Designing a minibinder for a plasmid stabilization system protein

The surface that the binder covers on this Paracoccaceae plasmid stabilization system protein is made of helices, a short stretch of strand and nearby loops. The binder is a helical minibinder of 92 residues. Every structure and verdict here comes from computation, with no experiment behind it.

Target sequence: MPVRLTPRARQDLTGIWEHGAAEWGEARANAYLRALAHLFNLIAEFPEMSPLRSEFTPPVRLHPHGAHLVVHLEDTAGVLVLRVISNRQDLLAALDV

Starting binder: DIERQIKYLAALLSLILAEYDEIQQRENDDDDEDEEEIEAAERALKNELKFAAELAKELDPKDRKELIKEMKGYGVPPKIIKLFLKELKKLQ

Each round makes a few replacements together in the best design so far and is compared with that design. Replacements are always in the binder, and residues of its partner are marked as the target's.

1. What comes of A11K, D29N and A44L? The predicted effect is neutral, so none is kept. On helix 1, A11 only grazes target L42, whereas lysine rests against target L42 and F46 and forms a salt bridge with target E45. Loop residue 29 loses a faint contact with target R28, and on helix 2, L44 gives up alanine's fit against target G66. Gains and losses may cancel.

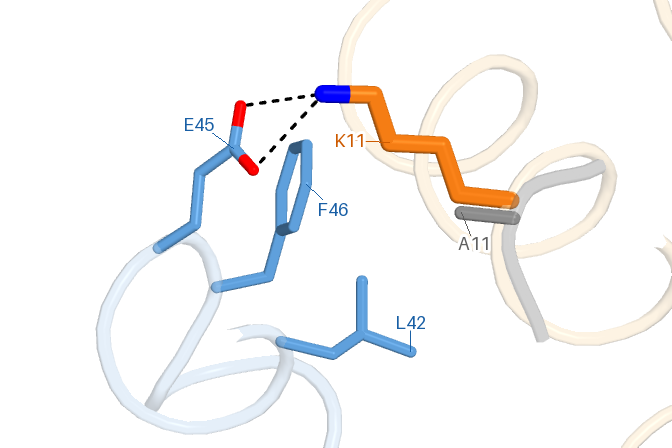
A11K beside target L42, E45 and F46, with the old side chain gray, the new one orange and target residues blue. Only one of the repeated predictions is pictured each time, with dashes for its possible hydrogen bonds; only those that persist from model to model count as bonds in the text.

2. How do L15A, E37K and F51M fare? The variant is far inferior by the score, with no reliable binding pose. L15 normally lies against target H38, L39 and L42, and F51 against target P51, H63 and P64. Shrinking one and removing the other's ring plausibly weakens both patches, though reversing the charge of E37, near target E23, may also matter.

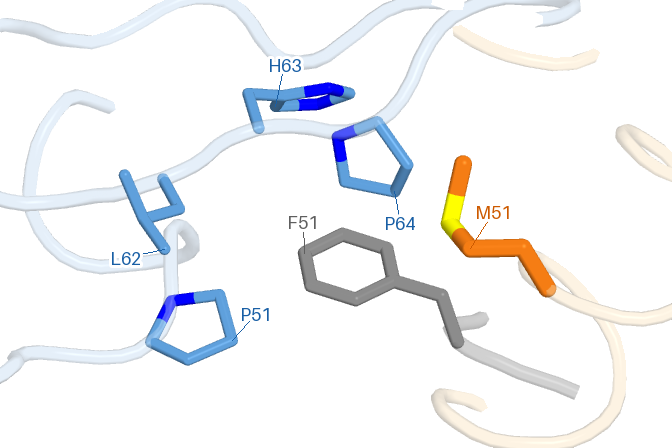
F51M with target P51, L62, H63 and P64.

3. What happens with R26K and E48M? The predicted effect is negative. K26 stays near the like charge of target R28 but loses arginine's packing there. E48 lies against target H65 and hydrogen bonds to the backbone of target G66; methionine trades both for contact with target P64. A new salt bridge from binder E37 to target R28 does not make up the difference.

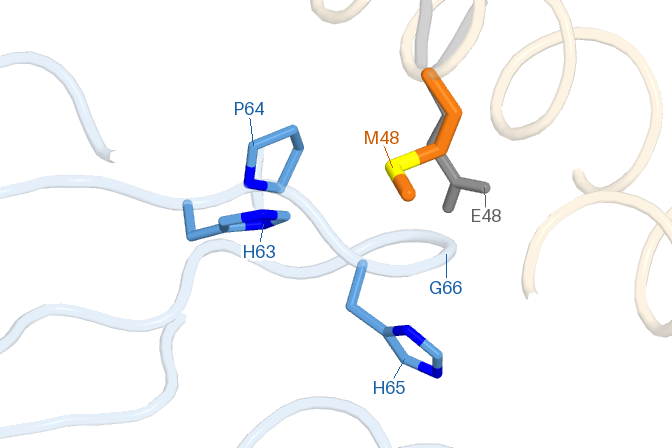
E48M with target H63, P64, H65 and G66.

4. Does the pair E19I and R26M help? No, the predicted effect is strongly negative. Isoleucine, like the glutamate before it, only brushes target G66. M26 removes a like-charge pairing with target R28, but also most of the contact. These modest changes do not explain so large a drop.

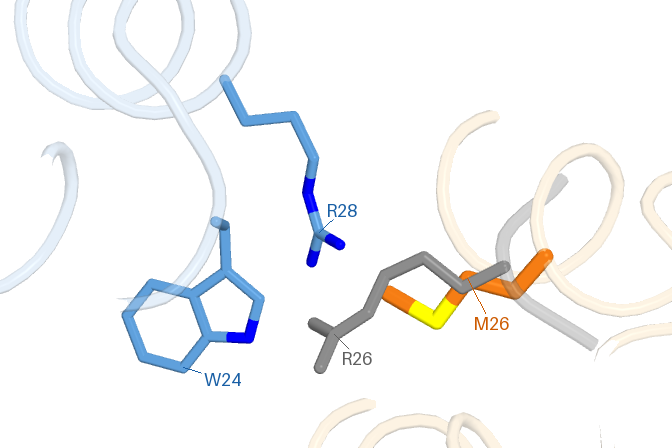
R26M with target W24 and R28.

5. What about Y8R with L15I? This design is far inferior by the score and cannot be placed on the target with confidence. Y8 nestles among target L42, F46 and M49 and hydrogen bonds to target H63, a largely nonpolar site that probably suits arginine poorly. Isoleucine changes the branching at position 15, against target H38, L39 and L42, so either replacement could contribute.

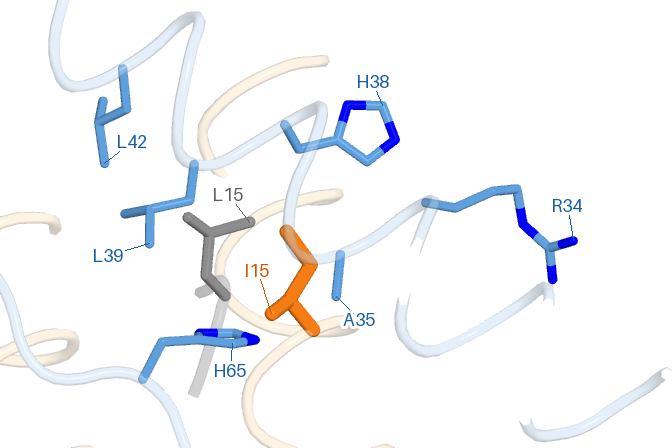
L15I with target A35, H38, L39 and L42.

6. And L15I with E19N? The predicted effect is positive, and this becomes the best design so far. I15 keeps leucine's three partners, which points to Y8R as the trouble in round 5. Neutral, shorter N19 lightly touches target Y32, A35 and H65 as well as G66. Binder L12 now reaches target H63, and binder E37 exchanges its unfavorable neighbor, target E23, for a salt bridge with target R28. Neither replacement can be credited alone.

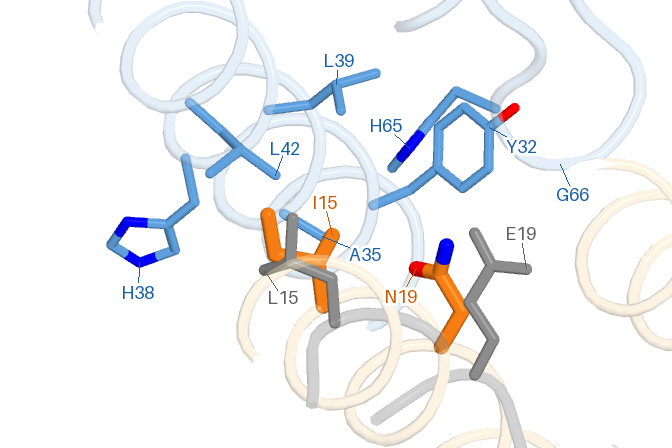
L15I and E19N with target Y32, A35, H38, L39, L42, H65 and G66.

7. Where do E22I, A41L and L49I lead? They yield a design that is inferior by the score. Position 22 shifts from target R28 to target Y32, L41 just reaches target W24, and position 49 still makes no lasting contact. Binder D29 gains a salt bridge with target R28, but binder E37 loses its own, along with its packing on target W24. This reshuffling may be the cost.

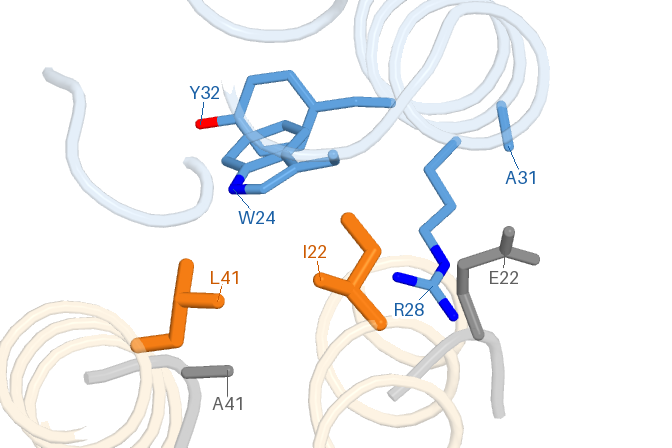
E22I and A41L with target W24, R28, A31 and Y32.

8. How does helix 1 take R4M, Y8W, A11F and R26I? The predicted effect is severely negative, and no dependable pose emerges. Methionine cannot reproduce R4's salt bridge with target E48 or its hydrogen bond to the backbone of target E45. Larger rings at 8 and 11 may crowd target L42, while R26's contact with target R28 is also at stake.

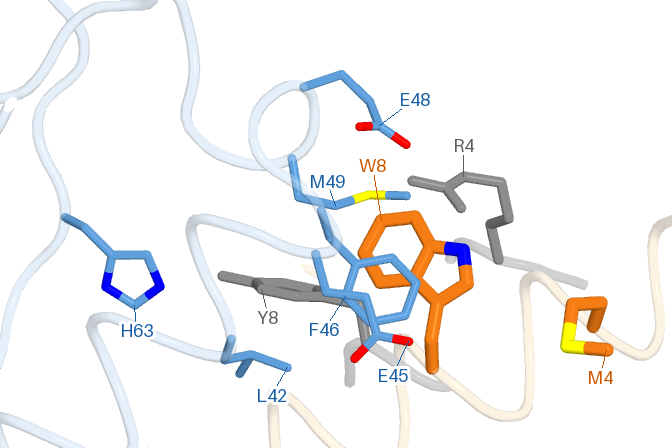
Y8W and R4M, laid onto the earlier design's pose, with target L42, E45, F46, E48, M49 and H63.

9. What follows from E37S and A44G? The result is inferior by the score. E37 lies against target W24, hydrogen bonds to it and pairs with target R28; short, uncharged serine retains only a faint touch on W24. Glycine also loosens the contact with target G66. The lost glutamate interactions seem the likelier cause.

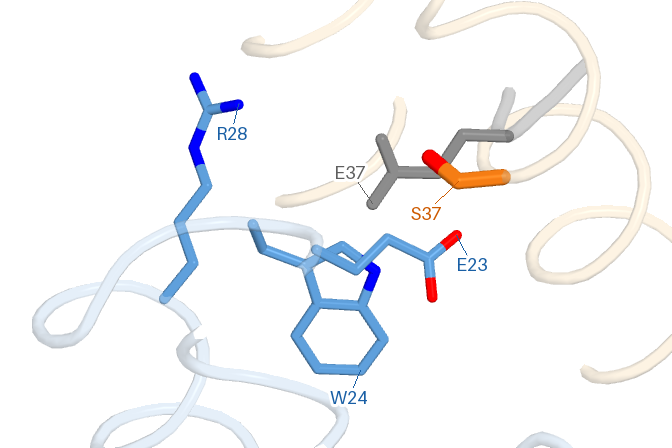
E37S with target E23, W24 and R28.

10. What do L17Q, N28A and L55N do? Together they are superior by the score and are carried forward. Binder positions 17 and 28 have no persistent target contact before or after. L55 only skims target M49, whereas the amide of N55 hydrogen bonds to its backbone. That bond is a possible source of the gain, which comes despite binder E37 losing its packing on target W24.

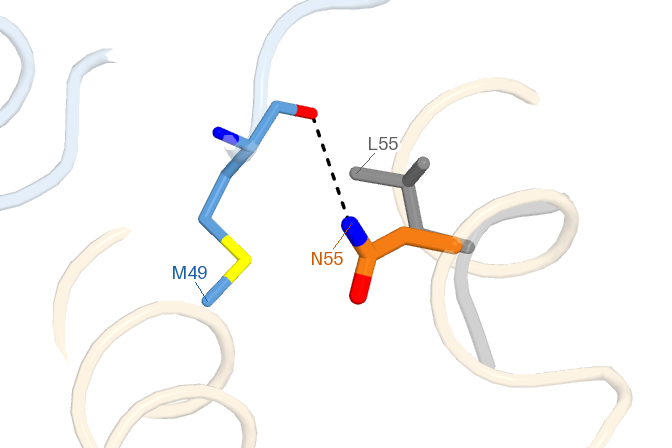
L55N with target M49.

11. How do Q5R, R26I and N55L compare? The predicted effect is neutral, and the best design so far stands. R5 lies on target M49 as glutamine does. I26 gives up packing on target W24 and R28 but escapes the charge repulsion. Restoring L55 removes the backbone hydrogen bond at no net cost, so either the other replacements compensate or that bond does not account for round 10.

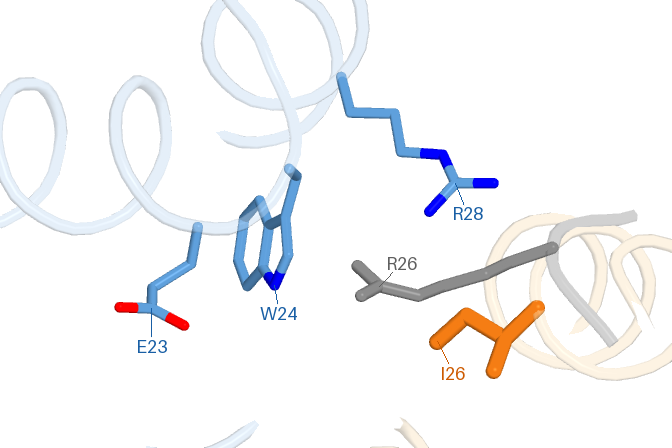
R26I with target E23, W24 and R28.

12. What is the effect of A11W, N19W and N47V? They leave the binder far inferior by the score, without a trustworthy pose. A11 sits against target L42, and N19 lightly meets target Y32, A35, H65 and G66, so two rigid indole rings may simply not fit. N47, on helix 2, has only slight contact with target P64 and N87 to lose.

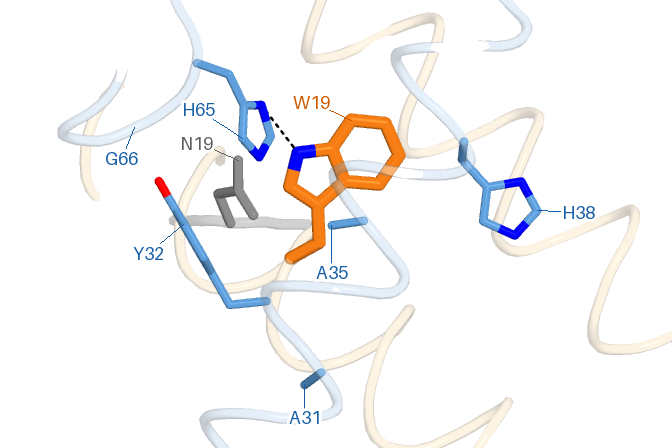
N19W with target Y32, A35, H65 and G66.

13. What results from Q5K, N19Q and E48K? A large negative effect is predicted. K5 keeps the contact with target M49, but the longer Q19 brushes only target Y32. K48 lies against target H65 and hydrogen bonds to it, losing glutamate's bond to the backbone of target G66. Binder A11, L12 and I15 each lose a contact too, suggesting that helix 1 sits less snugly.

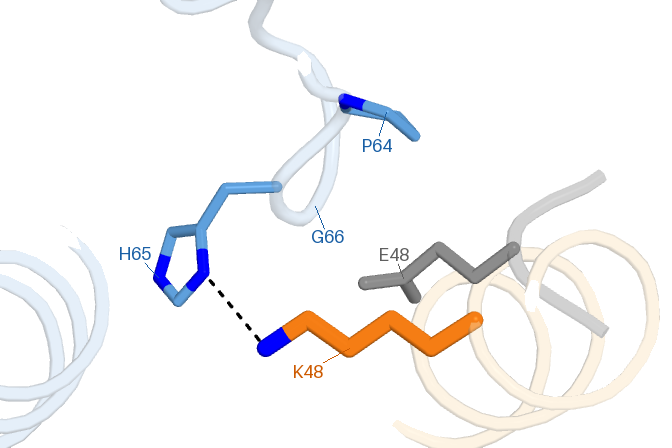
E48K with target P64, H65 and G66.

14. How does the design respond to Y8F, I15W and A44M? It is far inferior by the score, and its placement becomes uncertain. Phenylalanine lacks the hydroxyl with which Y8 bonds to target H63. Tryptophan may overfill the site at target H38, L39 and L42, and methionine adds bulk where A44 meets target G66. Any of these could be responsible.

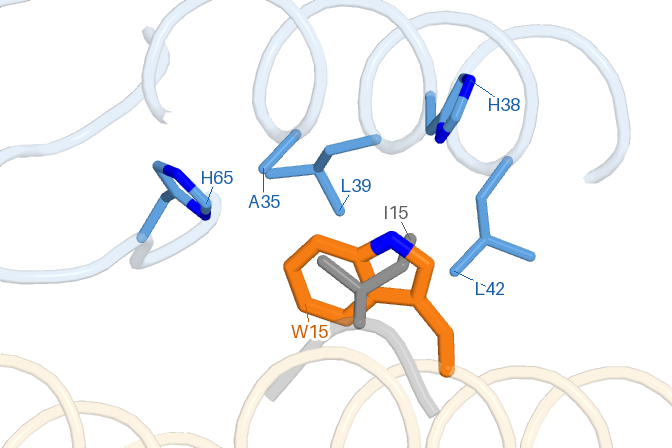
I15W with target A35, H38, L39, L42 and H65.

15. Do Q25D and E33G make a difference? By the score they are about level, and neither is kept. Position 25 on helix 1 and position 33 in the loop hold no stable target contact in either form. Binder Q5 loses its contact with target M49 without evident cost.

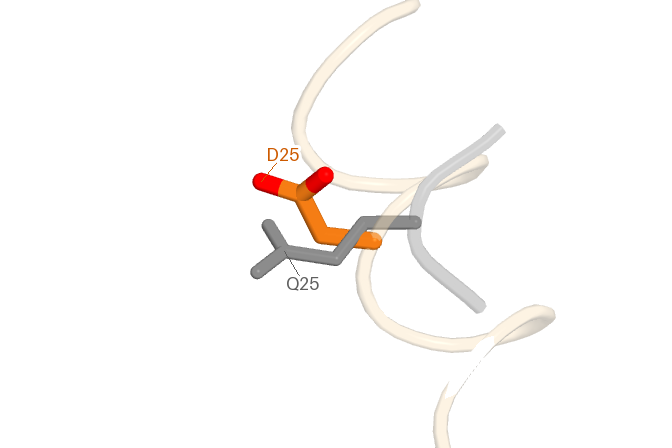
Q25D, with no target residue close enough to be drawn.

16. What comes of E33G, A41L, R43E and A44G? The predicted effect is positive, and all four are kept. G33 still makes no lasting target contact. On helix 2, L41 now rests on target G66, while G44 only grazes target G66 and N87, so glycine may make room for leucine. R43 has no steady partner, but its oppositely charged replacement forms a salt bridge with target R88. A41L and A44G each appear in an earlier losing variant, so their value probably depends on their companions.

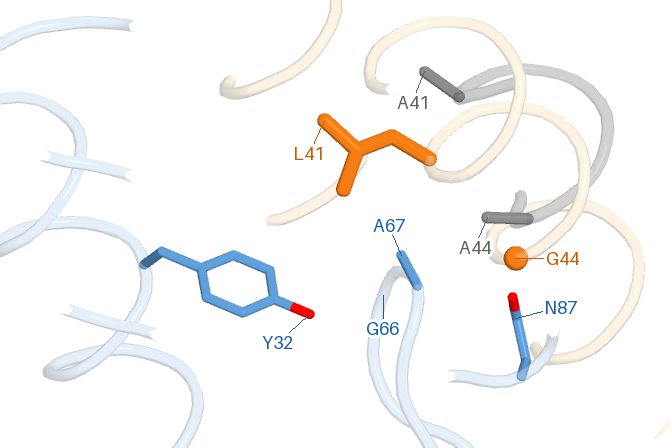
A44G and A41L with target Y32, G66, A67 and N87.

The overall best design is that of round 16, far superior to the start by the score and with a confidently predicted interface. It carries L15I, L17Q, E19N, N28A, E33G, A41L, R43E, A44G and L55N.

Final binder: DIERQIKYLAALLSIIQANYDEIQQREADDDDGDEEEIEALEEGLKNELKFAAENAKELDPKDRKELIKEMKGYGVPPKIIKLFLKELKKLQ

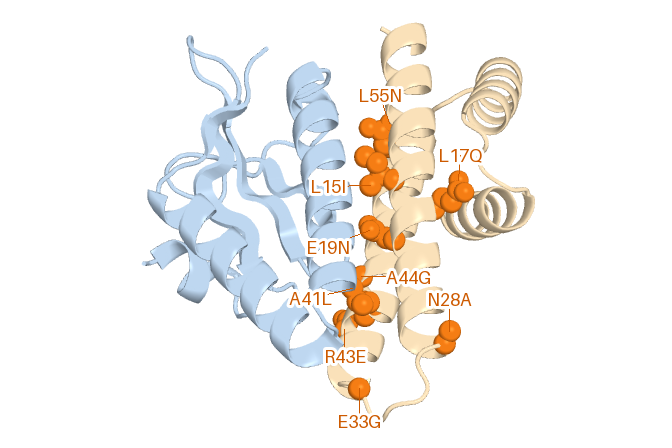
The final complex, with the target pale blue, the binder pale orange and side chains that differ from the start as orange spheres.

What does this target want from a binder? On helix 1, the predictions favor tyrosine at 8, to cover target L42, F46 and M49 and bond to target H63, and medium-sized aliphatic residues at 12 and 15 around target L42. R4 supplies a positive charge for target E48, and asparagine fares best among the residues tried at 19.

On helix 2, the favored design has an aromatic F51 against target P51, H63 and P64, and leucine at 41 with glycine at 44 by target G66. Glutamates supply the polar contacts: E48 to the backbone of target G66, E37 to target H19 and W24, and E36 and E43 to target R88. Back on helix 1, E22 pairs with target R28.

The predictions argue against large rings at binder positions 11, 15 and 19, replacing Y8, and giving up the glutamates at 37 and 48. Since every round changes several residues, these preferences remain inferences from combinations.